# A nanobody against a Glutamicibacter protein, mutation by mutation

Our target was a Glutamicibacter protein annotated as containing a mycothiol-dependent maleylpyruvate isomerase metal-binding domain. The site on it was largely hydrophobic: a helical stretch rich in phenylalanine, together with neighboring helices and loops.

Here is the target's sequence: MRRIPAHEIWPMVHAERLALIDDLETLDAASWEVPSLCAGWSVHDVAAHLADNARTTFFRLFIAMAKAGFSLDRQNDNGVAEMKASAPEGTLQKLVEVAALRCTPPVPVASRLVEEIAHGEDIRRAVGLQRSYPKKALEPAIRYQAATPQGVGGAKELASKVQLCSQDGTFRLGIGPQIVGSRLELLMLLSGRGEHATGLSGPGMALVRQGA

And here is the starting binder, a nanobody of 126 residues: QVQLVESGGGLVQPGGSLRLSCAASGFTEEEIRRSPMGWFRQAPGQGLEAVAAIRGSGGSTYYADSVKGRFTISRDNSKNTLYLQMNSLRAEDTAVYYCAAMVFLSELGAEWRGYWGQGTLVTVSS

The two are predicted to dock like this:
């Protein structure tokens, strides 16, 4: 399987940013303040986090990490506080302002797809919205998470023990007992949101429930 | 043992100059070359401010607006040392200056460790 080049990934990242902006424009102010799928963060906090992610360059990351005592969680909370406006419209405007940026930390660009899709679902599921994602965006995101250690937000350890299979049979990754589901639910499983993933089946699920 | 040790602080009159050094030990040369380093400062009763930063390659730099044109960051990777040349010093530059590094353990950037020095005091007073 060939690695998708960065010039093909960025348009997909930008499409996901614009789709989320469109969805957020439909929400009333109360919906912005409901809990997201991210523990401890509201829908508003997740939106602010995505705005912070989109503008984070190499030096900005270094400075932010240093100010947070090199704690990733504290850095994330600081970034949310910085980008979160007092009203949802202000935070939405910051998302619009950063939507076209191509900033990334020193990690593969596919990580930016994961951020947009997984956090997009943290919002959408919390407020009852749905989105159909392109297969060509979901597959690089799944491959990235399957290769990324759990300690930095992926699921390499689980992925090394199972075969991930799409319901339509056109995507398979890995060797072992099968886990079958939609590409989106496979991605949610690999992104630490297994409790919120639905429609997953197969003998590989025993390894998920034992490790969960 | 991994350490960052600052030196070169002191008392200086407004308009004067100082050069700070930060000696890095306990790192491999490869780790240092991958790793951004920078200077931060904290004045009494104030929050921590980023002053300047430099990539491991030494080419790309960052400066706070308050110090642009007056301060120069540089590094000598053969000596594992970071420098801050401070010119045209002002009273508001008075602070404890800290060296920091974010050491990447792999080229993919997935593993890293952060380090701080102990700080060196700079006092600008007439």
């Amino acid at each position: 399987m060939r690695r998708i080049p960065a010039h093909e990934i960025w348009p997909m990242v930008h499409a996901e940013r614009l789709a989320l902006i469109d969805d957020l424009e439909t929400l009333d102010a109360a919906s912005w303040e409901v809990p997201s799928l991210c523990a401890g963060w509201s829908v508003h906090d997740v939106a602010a986090h995505l705005a912070d992610n989109a503008r984070t360059t190499f030096f900005r990351l270094f400075i932010a990490m240093a100010k947070a005592g090199f704690s990733l969680d504290r850095q994330n909370d600081n970034g949310v506080a910085e980008m979160k406006a007092s009203a949802p419209e202000g935070t939405l405007q910051k998302l619009v302002e950063v939507a076209a940026l191509r900033c990334t930390p020193p990690v593969p660009v596919a990580s930016r797809l994961v951020e947009e899709i997984a956090h997009g679902e943290d919002i959408r599921r919390a407020v009852g919205l749905q989105r159909s994602y392109p297969k060509k965006a979901l597959e690089p995101a799944i491959r990235y998470q399957a290769a990324t250690p759990q300690g930095v937000g992926g699921a390499k350890e689980l992925a090394s023990k199972v075969q991930l299979c799409s319901q339509d049979g056109t995507f398979r990754l890995g060797i072992g007992p099968q886990i079958v589901g939609s590409r989106l639910e496979l991605l949610m499983l690999l992104s630490g949101r297994g409790e919120h993933a639905t429609g997953l089946s197969g003998p590989g699920m025993a390894l998920v429930r034992q490790g969960a | 043992q991994v350490q960052l040790v600052e030196s070169g602080g002191g008392l200086v009159q407004p308009g004067g100059s100082l050069r700070l050094s930060c000696a890095a030990s306990g790192f491999t040369e490869e780790e240092i070359r991958r790793s951004p380093m920078g200077w931060f400062r904290q004045a009494p009763g104030q929050g921590l401010e980023a002053v300047a930063a430099i990539r491991g390659s030494g080419g790309s730099t960052y400066y706070a607006d308050s110090v642009k044109g007056r301060f120069t960051i540089s590094r000598d990777n053969s000596k594992n040392t970071l420098y801050l040349q401070m010119n045209s010093l002002r009273a508001e530059d008075t602070a404890v200056y800290y060296c920091a590094a974010m050491v990447f353990l792999s080229e993919l950037g997935a593993e890293w460790r952060g380090y701080w020095g102990q700080g060196t005091l700079v006092t600008v007073s007439s």

Numbering runs sequentially along each chain and follows no antibody scheme. Every structure and binding outcome I will describe was predicted by computer, and none was measured. In each trial, a script mutated the running best, which at first was the starting design.

## CDR2 and the target helix

Trial 1 made two mutations in CDR2, A53K and T61M. The binder's A53 sat against the target's F59 and F62, while T61 only grazed F59. Predicted binding after these mutations was far worse than that of the running best. The variant could not be placed on the target with confidence. A long, charged lysine probably fitted badly where a methyl group had met aromatic rings, although this trial could not separate the two mutations.

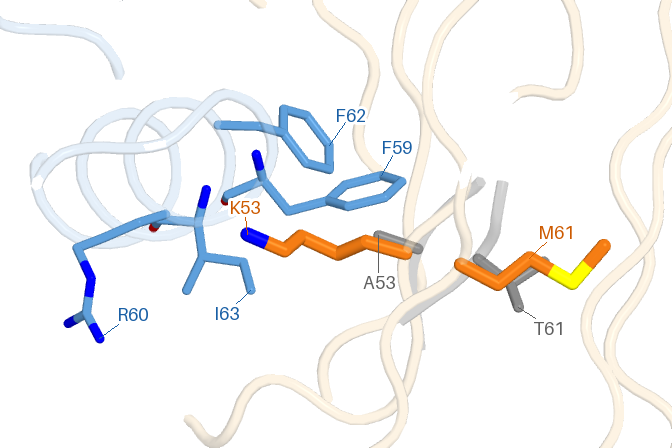
A53K and T61M are laid onto the earlier design's pose, with old side chains gray, new ones orange, and the target's F59, R60, F62 and I63 blue. These views use one predicted model apiece and draw its polar contacts as dashes; some don't hold up in repeat predictions, and the text doesn't count them.

## CDR3 near the target's F70

Trial 2 took us to CDR3 with Y115I, replacing a tyrosine that just brushed the target's F70. The mutation appeared to have no real effect on predicted binding. Isoleucine made the same glancing contact, so the ring had probably contributed little.

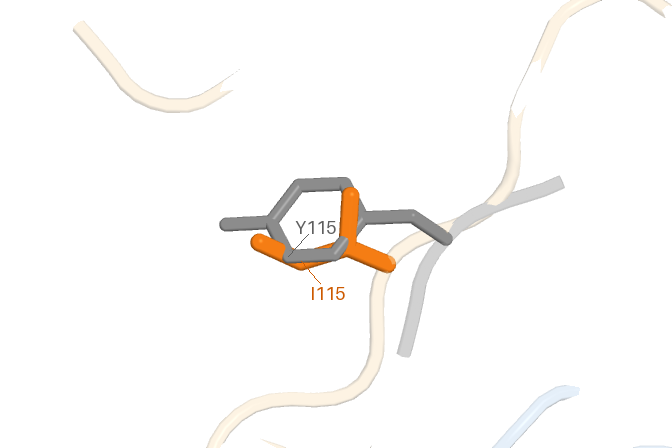
Y115I is shown with no target residue close enough to be drawn.

Trial 3 combined E107P and W112F. The binder's E107 had no lasting contact with the target, whereas W112 lay against the target's M65 and F70. Taken together, the mutations appeared neutral for modelled binding. Proline found no steady partner either, and phenylalanine kept the tryptophan's contacts, suggesting that a smaller ring could do the same job.

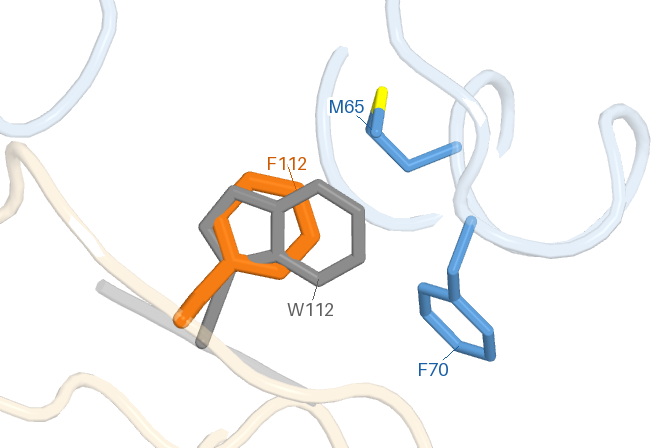
W112F is shown beside the target's M65 and F70.

## CDR1, CDR2 and the phenylalanine cluster

Trial 4 was P36I, in CDR1, where the proline rested on the target's F58 and F62. With P36I, the design likely ranked alongside the running best in predicted binding. Isoleucine also reached F59, while the binder's A100 met the target's F62 and its M102 met L61. Notice that a longer list of contacts did not make a better design.

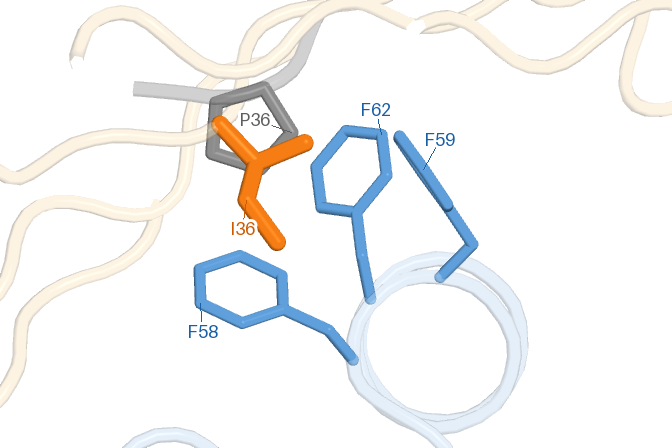
P36I is shown with the target's F58, F59 and F62.

Trial 5, G38P, replaced a CDR1 glycine that lightly touched the target's F62. Computed binding after G38P was far worse than that of the running best. No reliable bound arrangement emerged. Proline restricts the backbone and removes an amide hydrogen, so it may have distorted the strand supporting this face of the nanobody.

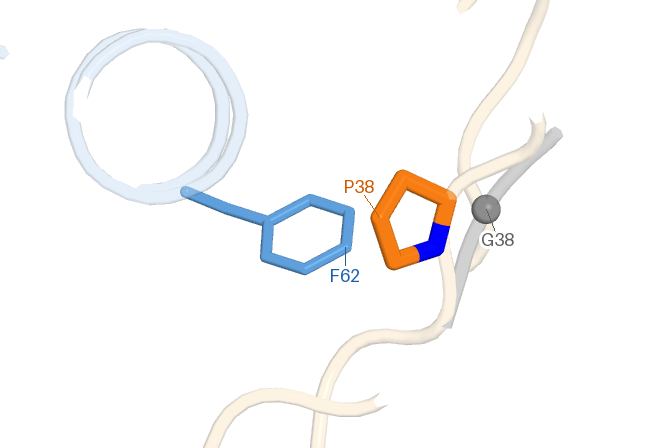
G38P is laid onto the earlier design's pose near the target's F62.

Trial 6 was R55S, at a CDR2 arginine that lay across the target's F58 and F59. R55S appeared to impair predicted binding. Serine kept F58 but lost F59. We tend to think of arginine as a charge, but its long side chain can also cover aromatic rings, and serine probably lacked the reach.

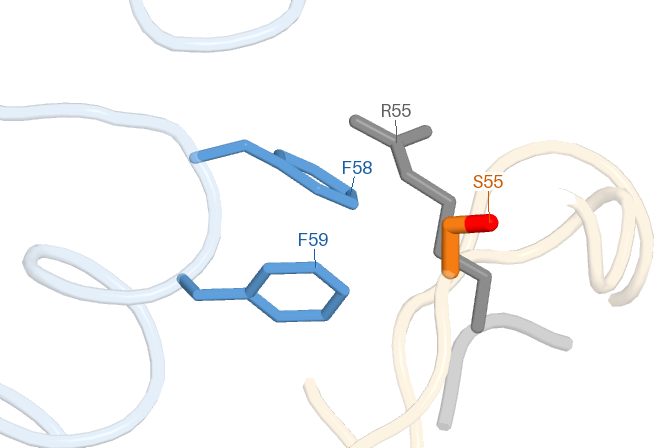
R55S is shown next to the target's F58 and F59.

Trial 7 paired P36I with R55L. The proline had contacted the target's F58 and F62, and the arginine F58 and F59. As a pair, the mutations appeared binding-neutral in the prediction. Isoleucine brought the same added contacts as in trial 4, and leucine held both of the arginine's partners. Since P36I alone had been neutral, I would infer that nonpolar bulk mattered more than charge at position 55. The starting design remained the running best.

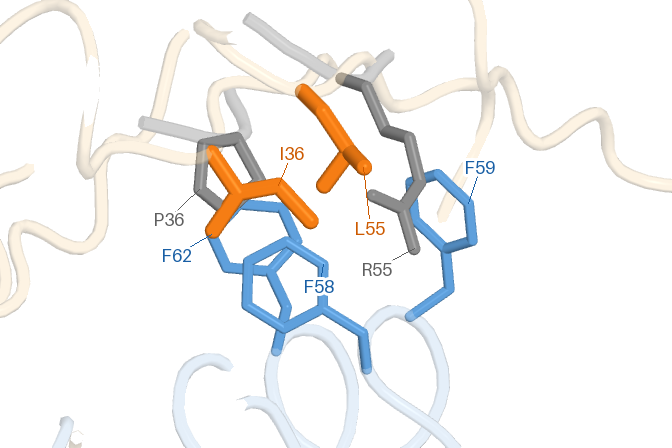
P36I and R55L are shown with the target's F58, F59 and F62.

## The helix face and the CDR3 flank

Trial 8 combined P36M in CDR1 with A110F in CDR3. The proline, as before, sat on the target's F58 and F62, and the alanine only skimmed the target's V152. With these mutations, the design likely ranked above the running best in predicted binding, and both were carried forward. Methionine spanned F58, F59 and F62, while the new phenylalanine lay against the target's Y144, T148 and P149. Each plausibly buried more hydrophobic surface, but neither was tried alone, so I cannot divide the credit.

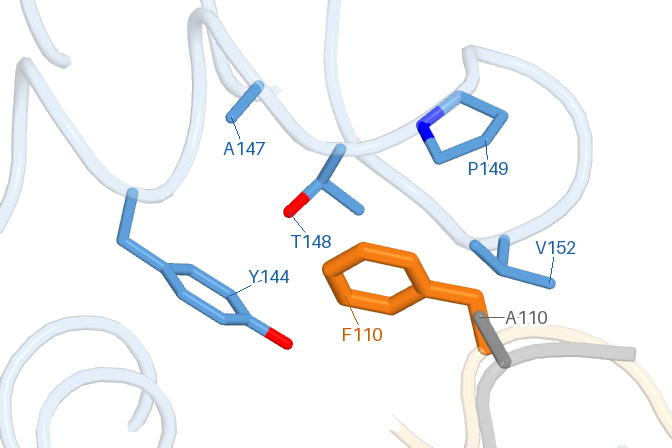
A110F is shown among the target's Y144, A147, T148, P149 and V152.

Trial 9 made G114F on this new running best, at a CDR3 glycine in faint contact with the target's F70. Modelled binding after G114F was far worse than that of the running best. The variant's position on the target was too uncertain to read contacts from. There may have been no room for a ring, or the loop may have needed glycine's flexibility.

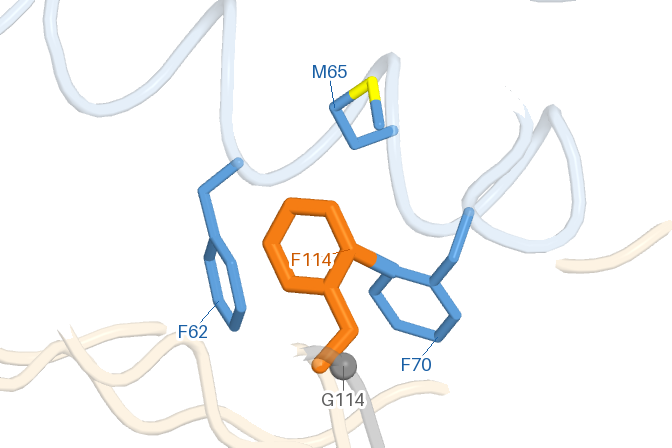
G114F is shown with the target's F62, M65 and F70.

Trial 10 brought M36V and R55L. The methionine had covered the target's F58, F59 and F62, and the arginine F58 and F59. The pair appeared to impair computed binding. Yet all those contacts survived, and the binder's A100 gained one with F62, so the contacts did not explain the result. Because R55L had been tolerated in trial 7, I suspect the shorter, branched valine, though the backgrounds differed.

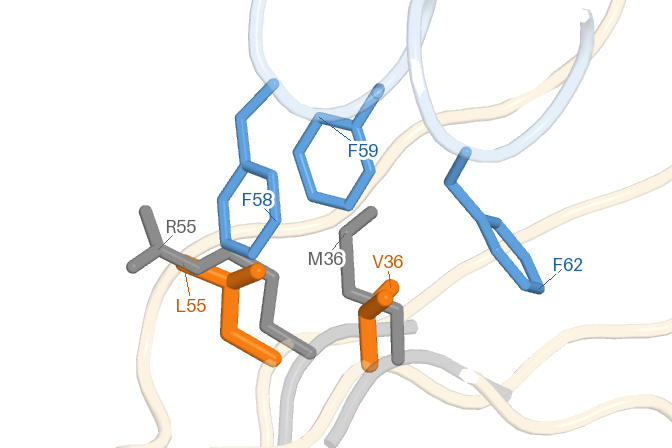
M36V and R55L are shown against the target's F58, F59 and F62.

Trial 11 was L108F, at a CDR3 leucine that hovered at the edge of the target's R3, P106, V107 and P108. Taken on its own, L108F appeared neutral for predicted binding. The ring settled against P108, but that firmer local contact apparently added little overall.

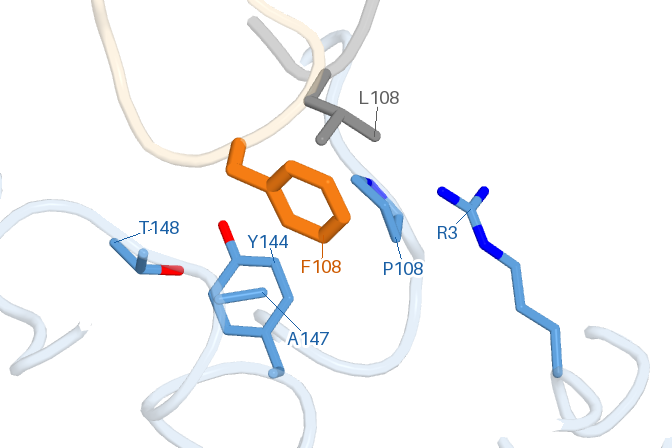
L108F is shown with the old binder laid onto the new pose, near the target's R3, P108, Y144, A147 and T148.

Trial 12 returned to CDR2 with T61V, where the threonine grazed the target's F59. With T61V, the design likely ranked level with the running best in modelled binding. Valine, similar in shape, grazed F59 too, so the hydroxyl seemed dispensable.

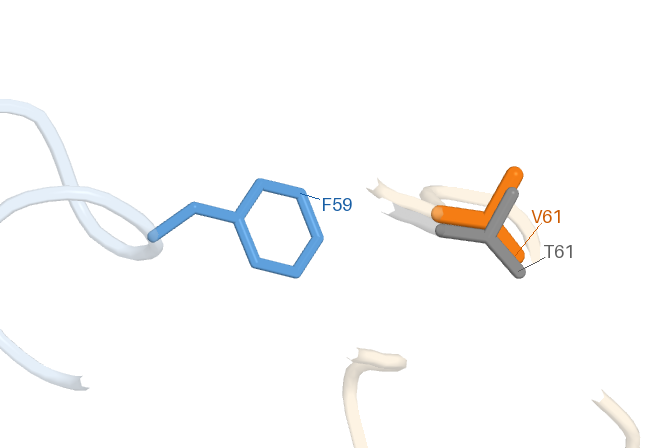
T61V is shown beside the target's F59.

Trial 13 combined R55G and F110L. The arginine had leaned on the target's F58 and F59, and the phenylalanine on Y144, T148 and P149. Predicted binding after these mutations was worse than that of the running best. Glycine retained only a trace of contact with F59, and leucine kept Y144 and T148 but lost P149. Either loss of packing could have been responsible, although the first echoed what we saw with R55S.

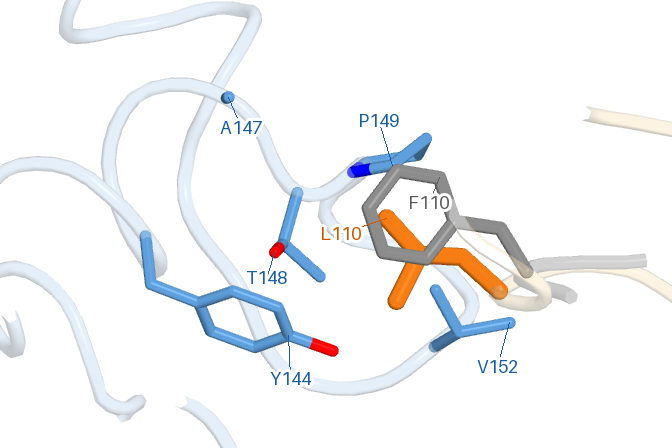
F110L is shown with the target's Y144, A147, T148, P149 and V152.

## CDR3 between the target's M65 and Y144

Trial 14 was W112L. In the running best, this tryptophan contacted the target's M65, L72 and V152. W112L appeared to improve predicted binding, and it was carried forward. Leucine itself kept only M65, but elsewhere the binder's A100 gained the target's F62, and its M102 gained F58 and L61. Removing the bulky indole may have let CDR3 sit more snugly on the helix. Phenylalanine here had made no evident difference in trial 3, but it was larger than leucine and came with E107P in an earlier background.

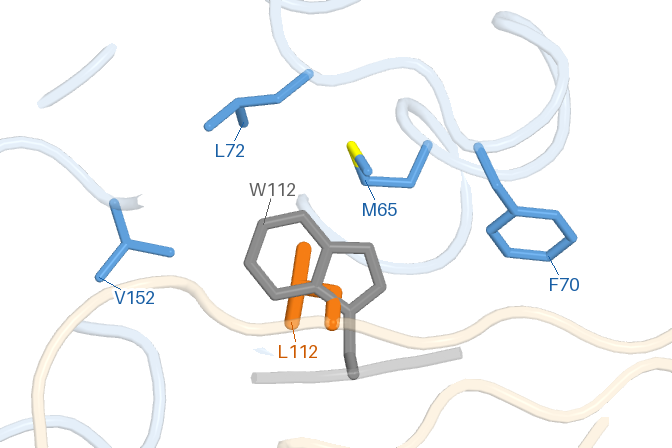
W112L is shown among the target's M65, F70, L72 and V152.

Trial 15 was L108M, at a leucine that by now rested against the target's P108, Y144 and A147. By itself, L108M appeared neutral for computed binding. Methionine met the same partners, presumably because it offered a similar amount of nonpolar surface.

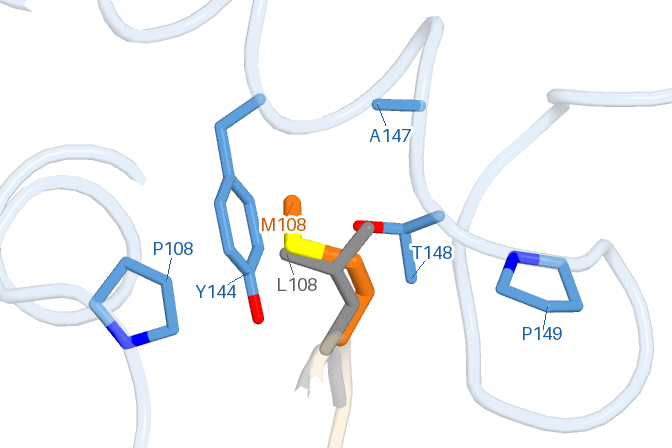
L108M is shown with the target's P108, Y144, A147, T148 and P149.

Trial 16 was G114I, at the glycine that just reached the target's F70. With G114I, the design likely ranked far below the running best in predicted binding. Isoleucine did press against the target's M65 and F70, but the binder's M102 lost F70, and its L108 lost Y144 and A147. The added side chain seemed to act as a wedge, displacing other parts of CDR3. A shortage of room would account for G114F as well.

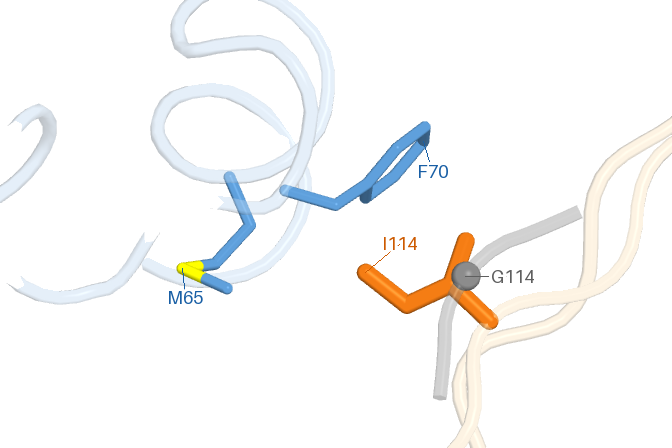
G114I is shown beside the target's M65 and F70.

Trial 17, L108I, again replaced the leucine lying against the target's P108, Y144 and A147. Expected binding after L108I was on par with that of the running best. Isoleucine gave up P108 and held Y144 and A147. Together with the phenylalanine and methionine variants, this suggested a position tolerant of different hydrophobic shapes. Leucine stayed.

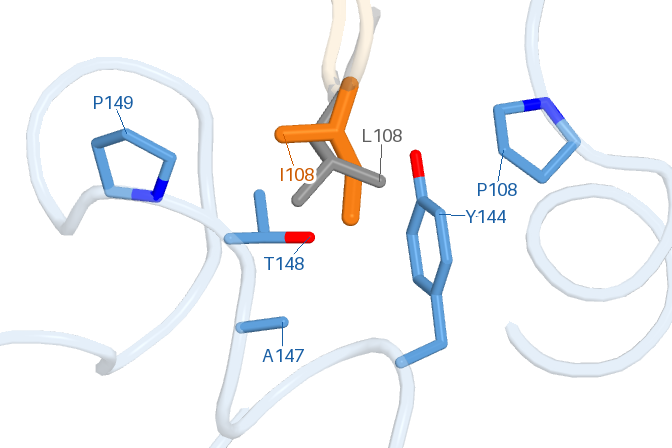
L108I is shown near the target's P108, Y144, A147, T148 and P149.

Trial 18 was E111D, at a CDR3 glutamate in contact with the target's V152. E111D appeared to improve modelled binding, and it was kept. Aspartate had the same charge and the same partner, so its contacts offered no explanation. The shorter side chain may have suited the loop's conformation, but that is conjecture.

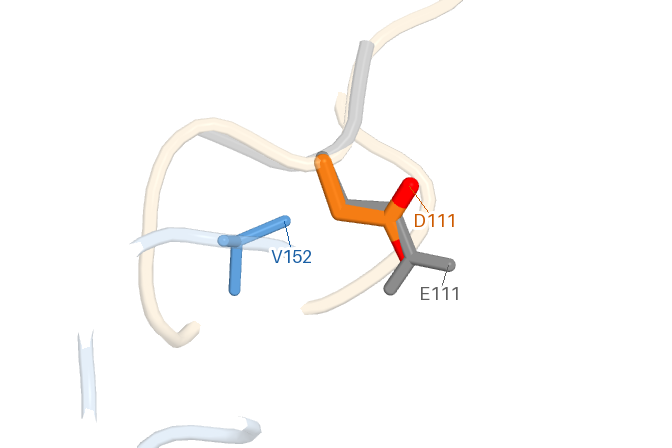
E111D is shown next to the target's V152.

## The interface as a whole

That brought us to the overall best design, carrying P36M, A110F, E111D and W112L. It ranked far above the start in predicted binding, and its interface was modelled with confidence.

Here is its sequence: QVQLVESGGGLVQPGGSLRLSCAASGFTEEEIRRSMMGWFRQAPGQGLEAVAAIRGSGGSTYYADSVKGRFTISRDNSKNTLYLQMNSLRAEDTAVYYCAAMVFLSELGFDLRGYWGQGTLVTVSS

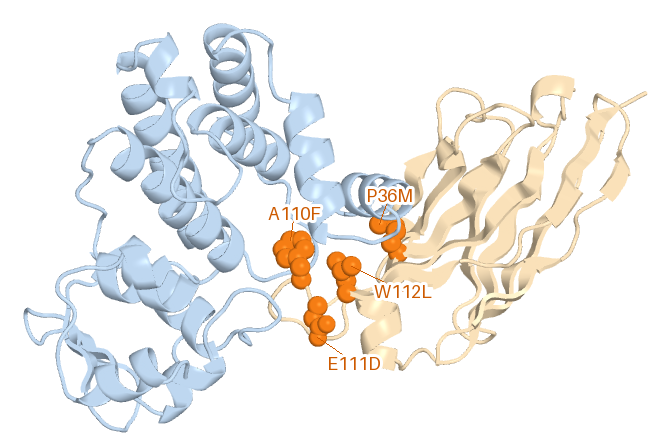
The whole final complex is shown with the target pale blue, the binder pale orange, and the side chains that differ from the start as orange spheres.

So what did this target want from a binder? The predictions favored broad nonpolar coverage of its aromatic helix. The binder's M36, A53, R55, S60 and Y62 gathered around the target's F58, F59, F62 and I63. The framework took part too, with F40, A50 and W116 together covering the target's F62, I63, A66 and F70.

CDR3 supplied the rest. Its A100, M102 and L112 lay on the same helix, F104 bridged to the target's P106 and V107, and L108 and D111 reached the region from Y144 to V152. The backbone of the binder's G109 hydrogen-bonded to Y144. Its F110 ended up against the target's L61, L72, P105, V107 and R112, quite different partners from those in trial 8, so I would treat that ring's exact placement cautiously.

For your own designs, the predictions favored methionine at binder position 36 together with phenylalanine at 110, aspartate over glutamate at 111, and leucine over tryptophan at 112. They favored a side chain at 55 long enough to cover the target's F58 and F59, and accepted several hydrophobic residues at 108. They disfavored serine at 55, and strongly disfavored proline at 38, bulky residues at 114, and the pairing of A53K with T61M. In short, they favored hydrophobic side chains where there seemed to be room, and keeping the small residues at 38, 53 and 114.